Interviewer: The target is a TetR/AcrR family transcriptional regulator: MPEARSNRRVRFTRSALREALIDLILEKPLVSITVKDICARADINRSTFYLHFKDVTDILRTTEDEIFEHMHEHAPMHERECRDLQEIKGFFIDFLEQIRSNPRIMKVIQVLCSEQGDPYFVRKLQTMTYEAFLDGWDMHMMPEMSEQRKLLVFSYIISGMVSMLSTWATRAQDTPTEQVVSLLMGLMWHGLDCFAASDPKSAFPTE

The starting minibinder is: SISRFLRLRASRLSPRMRRSFYGVAAGERDAFRRFLDDFDADEDSDEDELLNGILSLLVHYLHEIPVKMLEERQ

Structure prediction before any mutation:
Amino acid sequence: MPEARSNRRVRFTRSALREALIDLILEKPLVSITVKDICARADINRSTFYLHFKDVTDILRTTEDEIFEHMHEHAPMHERECRDLQEIKGFFIDFLEQIRSNPRIMKVIQVLCSEQGDPYFVRKLQTMTYEAFLDGWDMHMMPEMSEQRKLLVFSYIISGMVSMLSTWATRAQDTPTEQVVSLLMGLMWHGLDCFAASDPKSAFPTE
Amino acid sequence: SISRFLRLRASRLSPRMRRSFYGVAAGERDAFRRFLDDFDADEDSDEDELLNGILSLLVHYLHEIPVKMLEERQ
């Protein structure tokens, strides 16, 4: 058989197994999912599964890695975006509301972000967000702040944002989307005052 | 660099989904609904591509908000 046909069969087999895993995540606790379950759902025998993946953890990590793929390339230019903060807030609210209105997507996010889910998923989201901040032009917008201080502040902001949204998705989803976005942006806006202060003491109120 | 980030993520999407993906990032009205509709219409797309697109757009917003706040303060 030509190598191209063999490669297409491998891609279809791996994709079918990953889709089966996602379907099973929607039906039962992640810890309860077995290789047998995945193979039965995908209509693929277990020996074929083991040609591609070592176990359930391996296919889960591979699936998450493909969701979170990060690449470094030389960027030729910065594209301009002409938005004020109120427009960005409105677009972000609409984006989150559309995700909430999709039960399948929302349920996958809830399961992976939950306490009994996959801490690797949340960690990858935090890392990906942090790398977007570090990988380019945006670090040049704060020339008066030391690199160490930038690291500390952005670590806090990014972890806080991701944690807030994760908690909202899993344990506080009845909170209106506008309220969650307003809280996130309000905390960020006032927290960024430490960037504007020339004296760290003046960034923290004493009276 | 966020533009480079968005181009790398969009390269995994079909041409139809790529257009609606950039529409969401640009804040076009109803763009995310179009993105979801384009996914449902694309026979070759799978759910990890959809989730990749959604999470990439989330990172875009989480990056754009503080960047714009810093720009307005300067």
């Amino acid at each position: 058989m030509p190598e191209a046909r063999s490669n297409r069969r491998v891609r279809f087999t791996r994709s079918a197994l990953r889709e089966a895993l996602i379907d099973l995540i929607l039906e039962k606790p992640l810890v309860s999912i077995t290789v047998k379950d995945i193979c039965a759902r995908a209509d693929i025998n277990r020996s074929t599964f083991y040609l591609h993946f070592k176990d359930v953890t391996d296919i889960l990590r591979t699936t998450e890695d493909e969701i979170f793929e990060h690449m470094h390339e030389h960027a030729p230019m910065h594209e301009r975006e002409c938005r004020d903060l109120q427009e960005i807030k409105g677009f972000f609210i609409d984006f989150l509301e559309q995700i909430r209105s999709n039960p399948r997507i929302m349920k996958v996010i809830q399961v992976l972000c939950s306490e009994q889910g996959d801490p690797y998923f949340v960690r990858k989201l935090q890392t990906m967000t942090y790398e977007a901040f570090l990988d380019g032009w945006d670090m040049h917008m704060m020339p008066e702040m030391s690199e160490q201080r930038k690291l500390l502040v952005f670590s806090y902001i990014i972890s806080g944002m991701v944690s807030m949204l994760s908690t909202w998705a899993t344990r506080a989803q009845d909170t209106p989307t506008e309220q969650v976005v307003s809280l996130l942006m309000g905390l960020m806006w006032h927290g960024l005052d430490c960037f504007a202060a020339s004296d760290p003491k003046s960034a923290f109120p004493t009276e | 660099s966020i533009s480079r980030f968005l181009r790398l993520r969009a390269s995994r999407l079909s041409p139809r989904m790529r257009r609606s993906f950039y529409g969401v990032a640009a804040g076009e009205r109803d763009a995310f609904r179009r993105f979801l509709d384009d996914f449902d219409a694309d026979e070759d797309s799978d759910e990890d591509e959809l989730l990749n697109g959604i999470l990439s757009l989330l990172v875009h917003y989480l990056h754009e908000i503080p960047v714009k706040m810093l720009e307005e303060r300067q």

Designer: Every structure and binding outcome here is computed, not measured.

Interviewer: In binder helix 4, Ile54 touches target Ile99 and Ile105, Tyr61 meets target Phe91, Phe92 and Phe95, and Lys68 hydrogen-bonds to target Arg83's backbone. Predict the consequence of p.Ile54Val/p.Tyr61Met/p.Lys68Ile for engagement.

Designer: Probably far weaker engagement, so the start remains the incumbent. No reliable pose emerges. Losing aromatic packing may matter, but the substitutions cannot be separated.

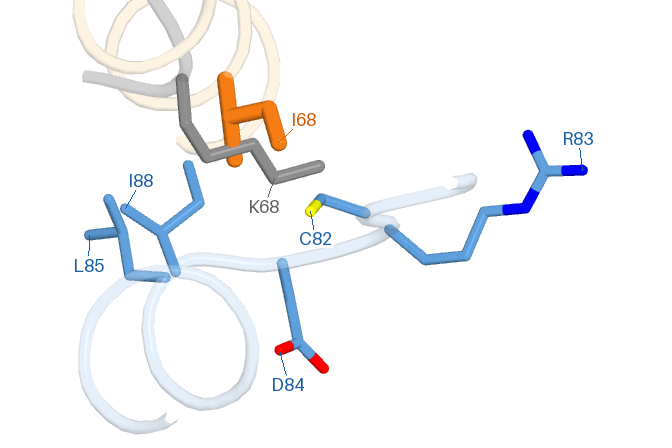
Binder p.Lys68Ile, old side chain gray and new orange, with target Arg83, Leu85 and Ile88 in blue. Each close-up shows one of several predicted models, with close polar atoms joined by dashes; the description keeps to bonds found in a majority of the models.

Interviewer: In binder helix 1, Arg7 pairs with target Glu79 and Leu8 touches target Met71 and Glu73; helix 4's Met69 nestles among target Leu85, Met185 and Trp189. Is binding impaired by p.Arg7Glu/p.Leu8Glu/p.Met69Ala?

Designer: Yes, predicted binding is impaired, and the incumbent stays. The pose is uncertain, but the glutamates may repel target acids, while alanine could leave a cavity.

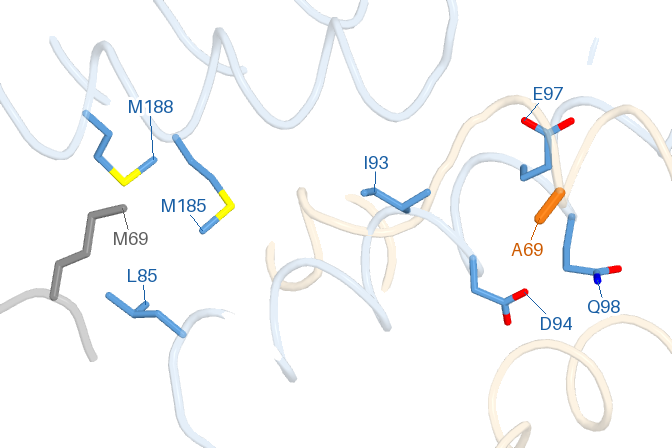
Binder p.Met69Ala, overlaid on the earlier pose, with target Leu85, Met185 and Met188.

Interviewer: In binder helix 4, Leu55 touches target Phe68 and Phe121, and Pro66 touches target Phe133 and Met188. Does p.Leu55Met/p.Pro66Phe strengthen, weaken or preserve binding?

Designer: Strengthens, by this estimate, making this mutant the incumbent. Met55 meets target Ile67, Phe68 and Ile109. Phe66 keeps proline's partners and adds target Gly136, Trp137, Phe154 and Leu192. Filling that pocket and removing a helix-distorting proline plausibly help, though neither substitution appears alone.

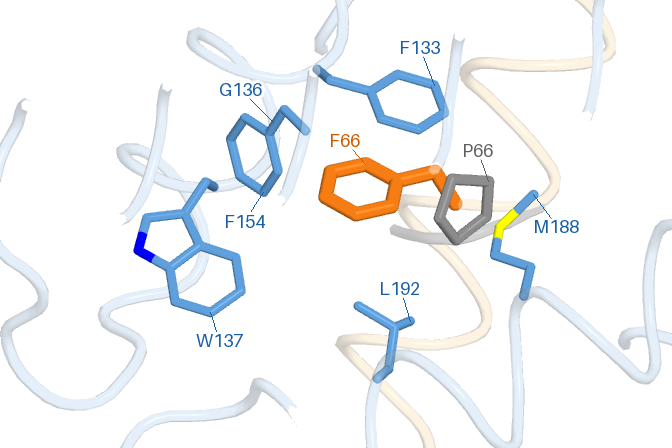
Binder p.Pro66Phe with target Phe133, Trp137 and Phe154.

Interviewer: A helical turn along, binder Leu70 contacts target Trp137, His140 and Met142. What happens with p.Leu70Met?

Designer: Predicted binding stays put, as does the incumbent. Methionine touches target Met141, Met142 and Leu192, apparently an even exchange of hydrophobic contacts.

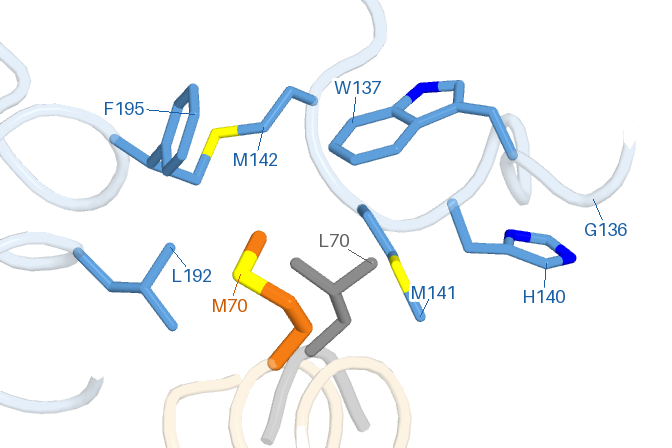
Binder p.Leu70Met with target Met141, Met142 and Leu192.

Interviewer: Phe5, in binder helix 1, lies against target Met71 and Met77. Would p.Phe5Tyr mature affinity?

Designer: No, computed affinity stays flat, so phenylalanine remains. Tyrosine meets target His70 instead, and its hydroxyl seems to add little.

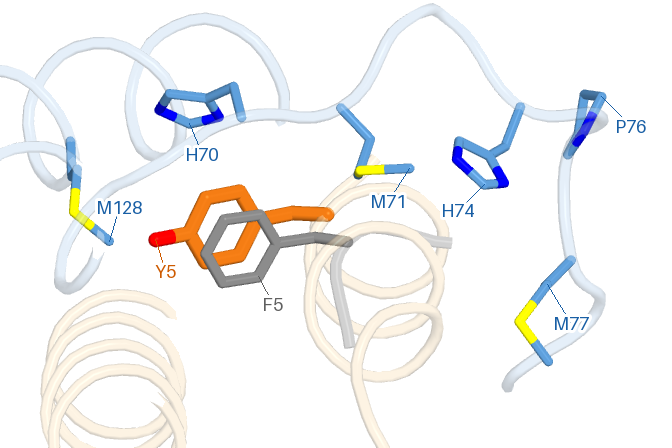
Binder p.Phe5Tyr with target His70, Met71 and Met77.

Interviewer: Binder Met55 and Met69 occupy their hydrophobic patches, and Leu57, on the same helix, touches target Phe95. What does p.Met55Gln/p.Leu57Gln/p.Met69Ala do to engagement?

Designer: It probably becomes far weaker, and the incumbent holds. There is no dependable pose, but making two side chains polar and truncating another likely strips away hydrophobic packing.

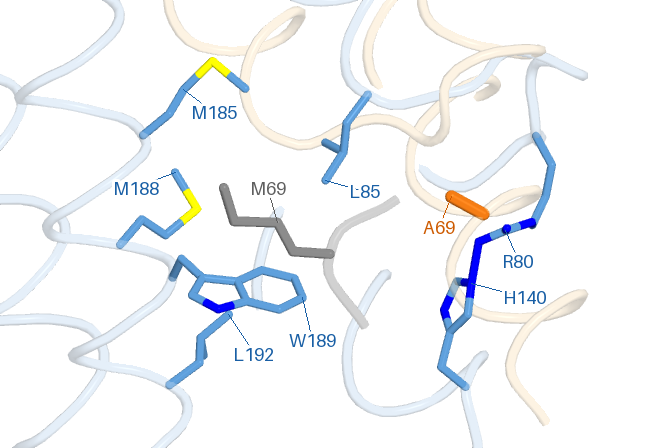
Binder p.Met69Ala, overlaid on the earlier pose, with target Leu85, Trp189 and Leu192.

Interviewer: Staying with that contact to target Phe95, is binding impaired by p.Leu57Ile?

Designer: No, it is predicted to be preserved; the incumbent keeps leucine. Isoleucine reaches the same ring, suggesting this contact tolerates different branching.

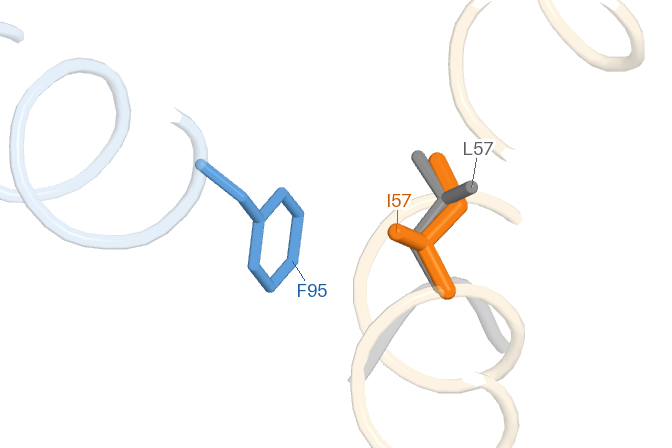
Binder p.Leu57Ile with target Phe95.

Interviewer: Phe32, in binder helix 3, touches target Gln98 and Ile99, while Met55 meets target Ile67, Phe68 and Ile109. What is your best estimate for p.Phe32Gln/p.Met55Leu?

Designer: It weakens binding, by this estimate, so neither is kept. Gln32 touches target Phe95, and Leu55 meets target Phe68, Met71 and Phe121. Binder Arg12 also loses its bonds to target Glu66. The cost could come from losing the ring, methionine's flexibility, or both.

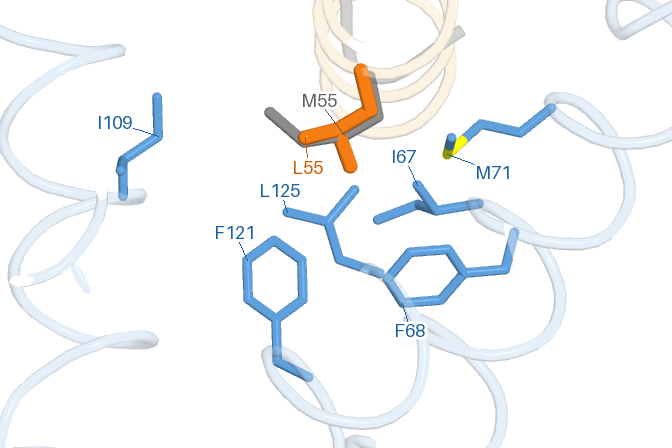
Binder p.Met55Leu with target Phe68, Met71 and Phe121.

Interviewer: Binder loop residue Ser45 grazes target Glu19, and helix 4's Ser56 has no consistent partner. What happens with p.Ser45Ala/p.Ser56Thr?

Designer: Modelled binding stays put, and the incumbent stands. Ala45 makes no lasting contact and Thr56 only brushes target Met71, so both seem peripheral.

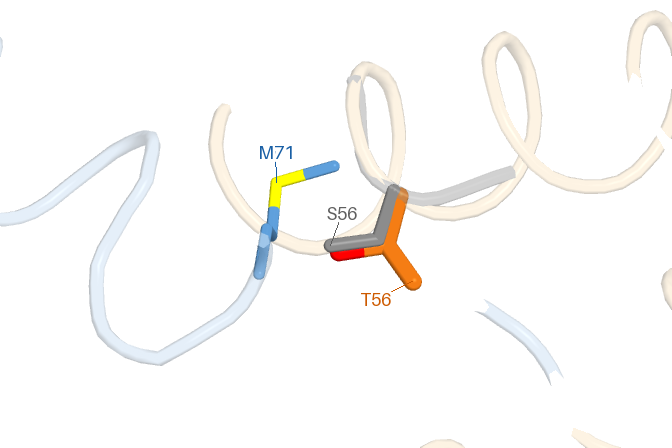
Binder p.Ser56Thr with target Met71.

Interviewer: Binder Phe32 rests on target Gln98 and Ile99. In helix 4, Leu58 sits among target Phe92, Phe95 and Leu125, and Glu71 skims target His140. Would p.Phe32Gln/p.Leu58Lys/p.Glu71Ser be affinity-maturing?

Designer: No, it sharply erodes predicted affinity and is discarded. No convincing pose results. Burying lysine's charge among hydrophobic residues is a likely cause, though the other substitutions may contribute.

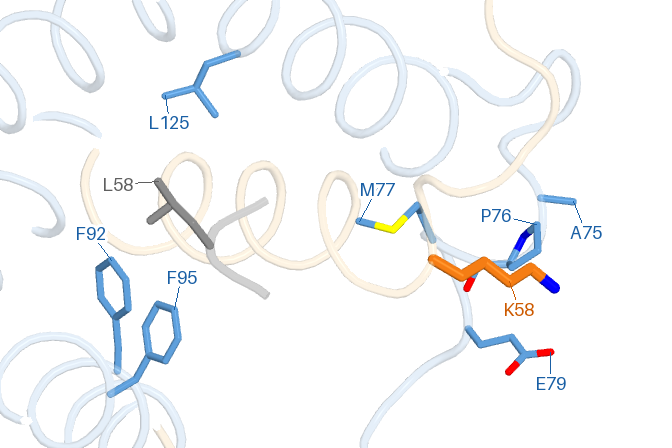
Binder p.Leu58Lys, overlaid on the earlier pose, with target Phe92, Phe95 and Leu125.

Interviewer: Along binder helix 4, Gly53 lacks a stable contact, Leu70 meets target Trp137, His140 and Met142, and Glu72 touches target Leu85 and Trp189. Predict the consequence of p.Gly53Leu/p.Leu70Met/p.Glu72Leu.

Designer: Probably stronger engagement; this becomes the incumbent. Leu72 keeps glutamate's hydrophobic partners and may suit them better. Met70 meets target Trp137, Met142 and Leu192, although that substitution alone is neutral in the earlier background. Leu53 finds no steady partner but could stabilize the helix.

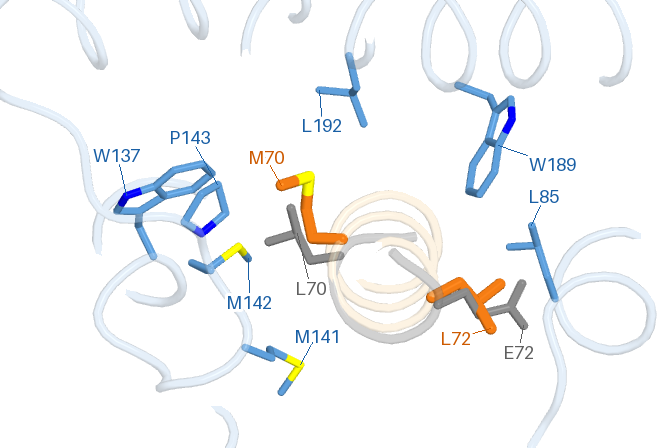
Binder p.Leu70Met/p.Glu72Leu with target Leu85, Trp137, Met142 and Trp189.

Interviewer: Early in binder helix 4, Leu50 grazes target Arg104; farther along, Phe66 fills its aromatic pocket. Is binding impaired by p.Leu50Trp/p.Phe66Leu?

Designer: Yes, severely in the prediction, so the incumbent stays. Trp50 reaches target Ile105 and Val108, while Leu66 retains most pocket contacts but loses target Trp137. Leucine may underfill the pocket, or the bulky tryptophan may disturb the helix's seating.

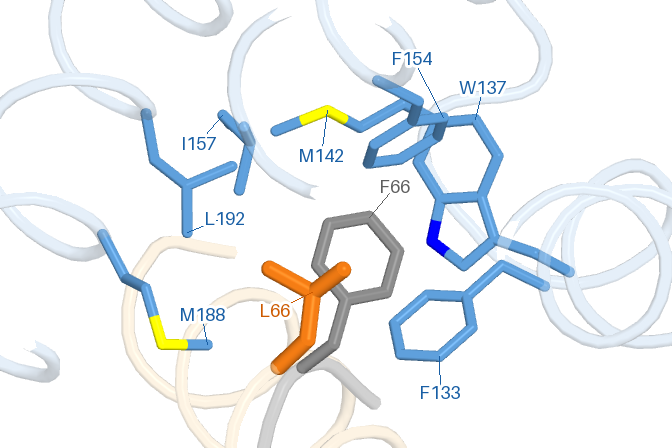
Binder p.Phe66Leu with target Phe133, Trp137 and Phe154.

Interviewer: Binder Phe32 now touches target Phe95, Gln98, Ile99 and Ile105. At helix 4's start, Glu47 and Asp48 form salt bridges with target Arg104 and Arg18, respectively. Does p.Phe32Tyr/p.Glu47Tyr/p.Asp48Thr strengthen, weaken or preserve binding?

Designer: Weakens, by this estimate, and the mutant is dropped. Tyr32 gains target Asp94 but loses both isoleucines. Tyr47 lies against target Ile22, Arg104 and Ile105, and Thr48 against target Glu66 and Ile67. Both salt bridges vanish, as does binder Asp40's to target Arg104, and the new contacts apparently cannot compensate.

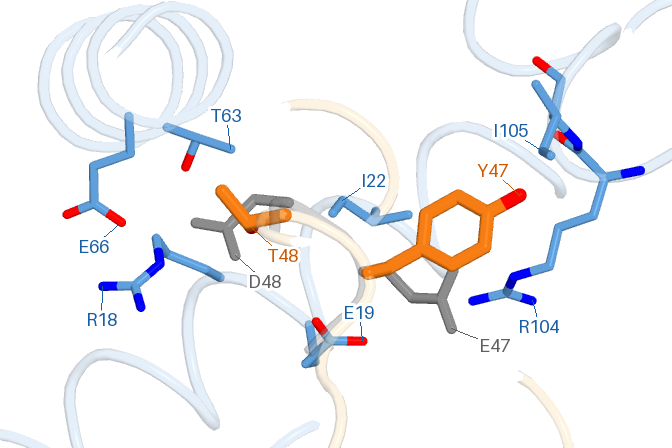
Binder p.Glu47Tyr/p.Asp48Thr with target Arg18, Ile22, Glu66 and Arg104.

Interviewer: The binder's terminal Ser1 brushes target His78, and Met70 touches target Trp137, Met142 and Leu192. What happens with p.Ser1Trp/p.Met70Leu?

Designer: Predicted binding decreases, leaving the incumbent in place. Trp1 reaches target Glu131, Ala132 and Asp135, while Leu70 keeps methionine's partners and adds target His140. Binder His63 loses target Phe133, but the contacts do not clearly explain the decline.

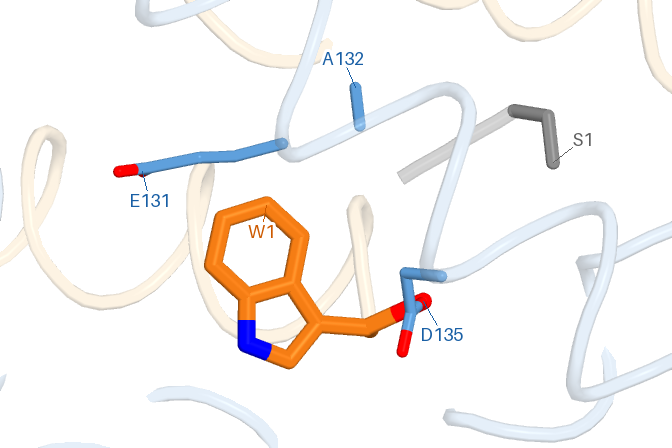
Binder p.Ser1Trp, with the old binder overlaid on the new pose, beside target Glu131, Ala132 and Asp135.

Interviewer: Val59, midway along binder helix 4, contacts target Met128 and Thr129. Would p.Val59His mature affinity?

Designer: No, it erodes computed affinity, so valine stays. Histidine trades target Met128 for Met71, and neighbouring binder Leu58 loses target Leu125. A larger, more polar ring probably fits poorly here.

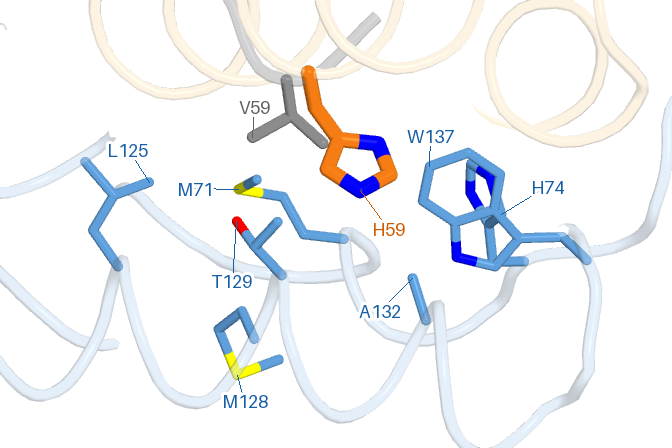
Binder p.Val59His with target Met71, Met128 and Thr129.

Interviewer: Arg9, in binder helix 1, only grazes target Met128. Predict the consequence of p.Arg9Gln.

Designer: Probably stronger engagement, giving a new incumbent. Glutamine also just brushes that methionine, but the pose shifts: binder Phe5 gains target Ala132, and binder Glu64 gains target Ile88. Removing a long, charged side chain may allow better seating; the local contact alone does not explain it.

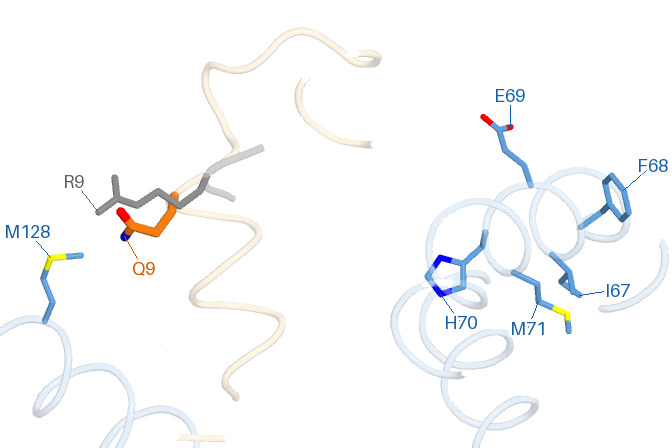
Binder p.Arg9Gln with target Phe68, Glu69 and Met128.

Interviewer: Which design is best overall?

Designer: The one carrying p.Arg9Gln/p.Gly53Leu/p.Leu55Met/p.Pro66Phe/p.Leu70Met/p.Glu72Leu, which has a confidently modelled interface and is predicted to bind far better than the start: SISRFLRLQASRLSPRMRRSFYGVAAGERDAFRRFLDDFDADEDSDEDELLNLIMSLLVHYLHEIFVKMMELRQ

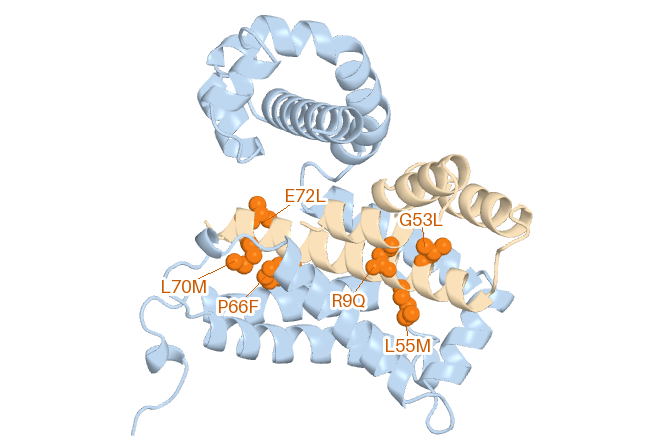
The final complex, target pale blue and binder pale orange, with side chains that differ from the start as orange spheres.

Interviewer: What does this target want from a binder?

Designer: The predictions favor a long hydrophobic face on helix 4. At its centre, binder Ile54, Leu58 and aromatic Tyr61 cover the patch around target Phe92, Phe95 and Ile99, supported by Phe32 from helix 3. Binder Met55 ends up against target Phe121, Leu125 and Met128. Position 57 accepts leucine or isoleucine, while 59 prefers compact valine to histidine.

Farther along, they favor an aromatic ring at binder position 66 for the pocket of target Phe133, Trp137 and Phe154, and sizeable nonpolar side chains at 69, 70 and 72 around target Leu85, Trp189 and Leu192. Charges sit at the edges, where binder Asp40 and Glu47 pair with target Arg104, binder Arg4 with target Asp135, and binder Arg73 with target Asp193. At binder position 9, glutamine is preferred to arginine.

The predictions disfavor shrinking the hydrophobic face, putting polar or charged groups into it, and trading edge salt bridges for packing, though most of that evidence comes from combined substitutions.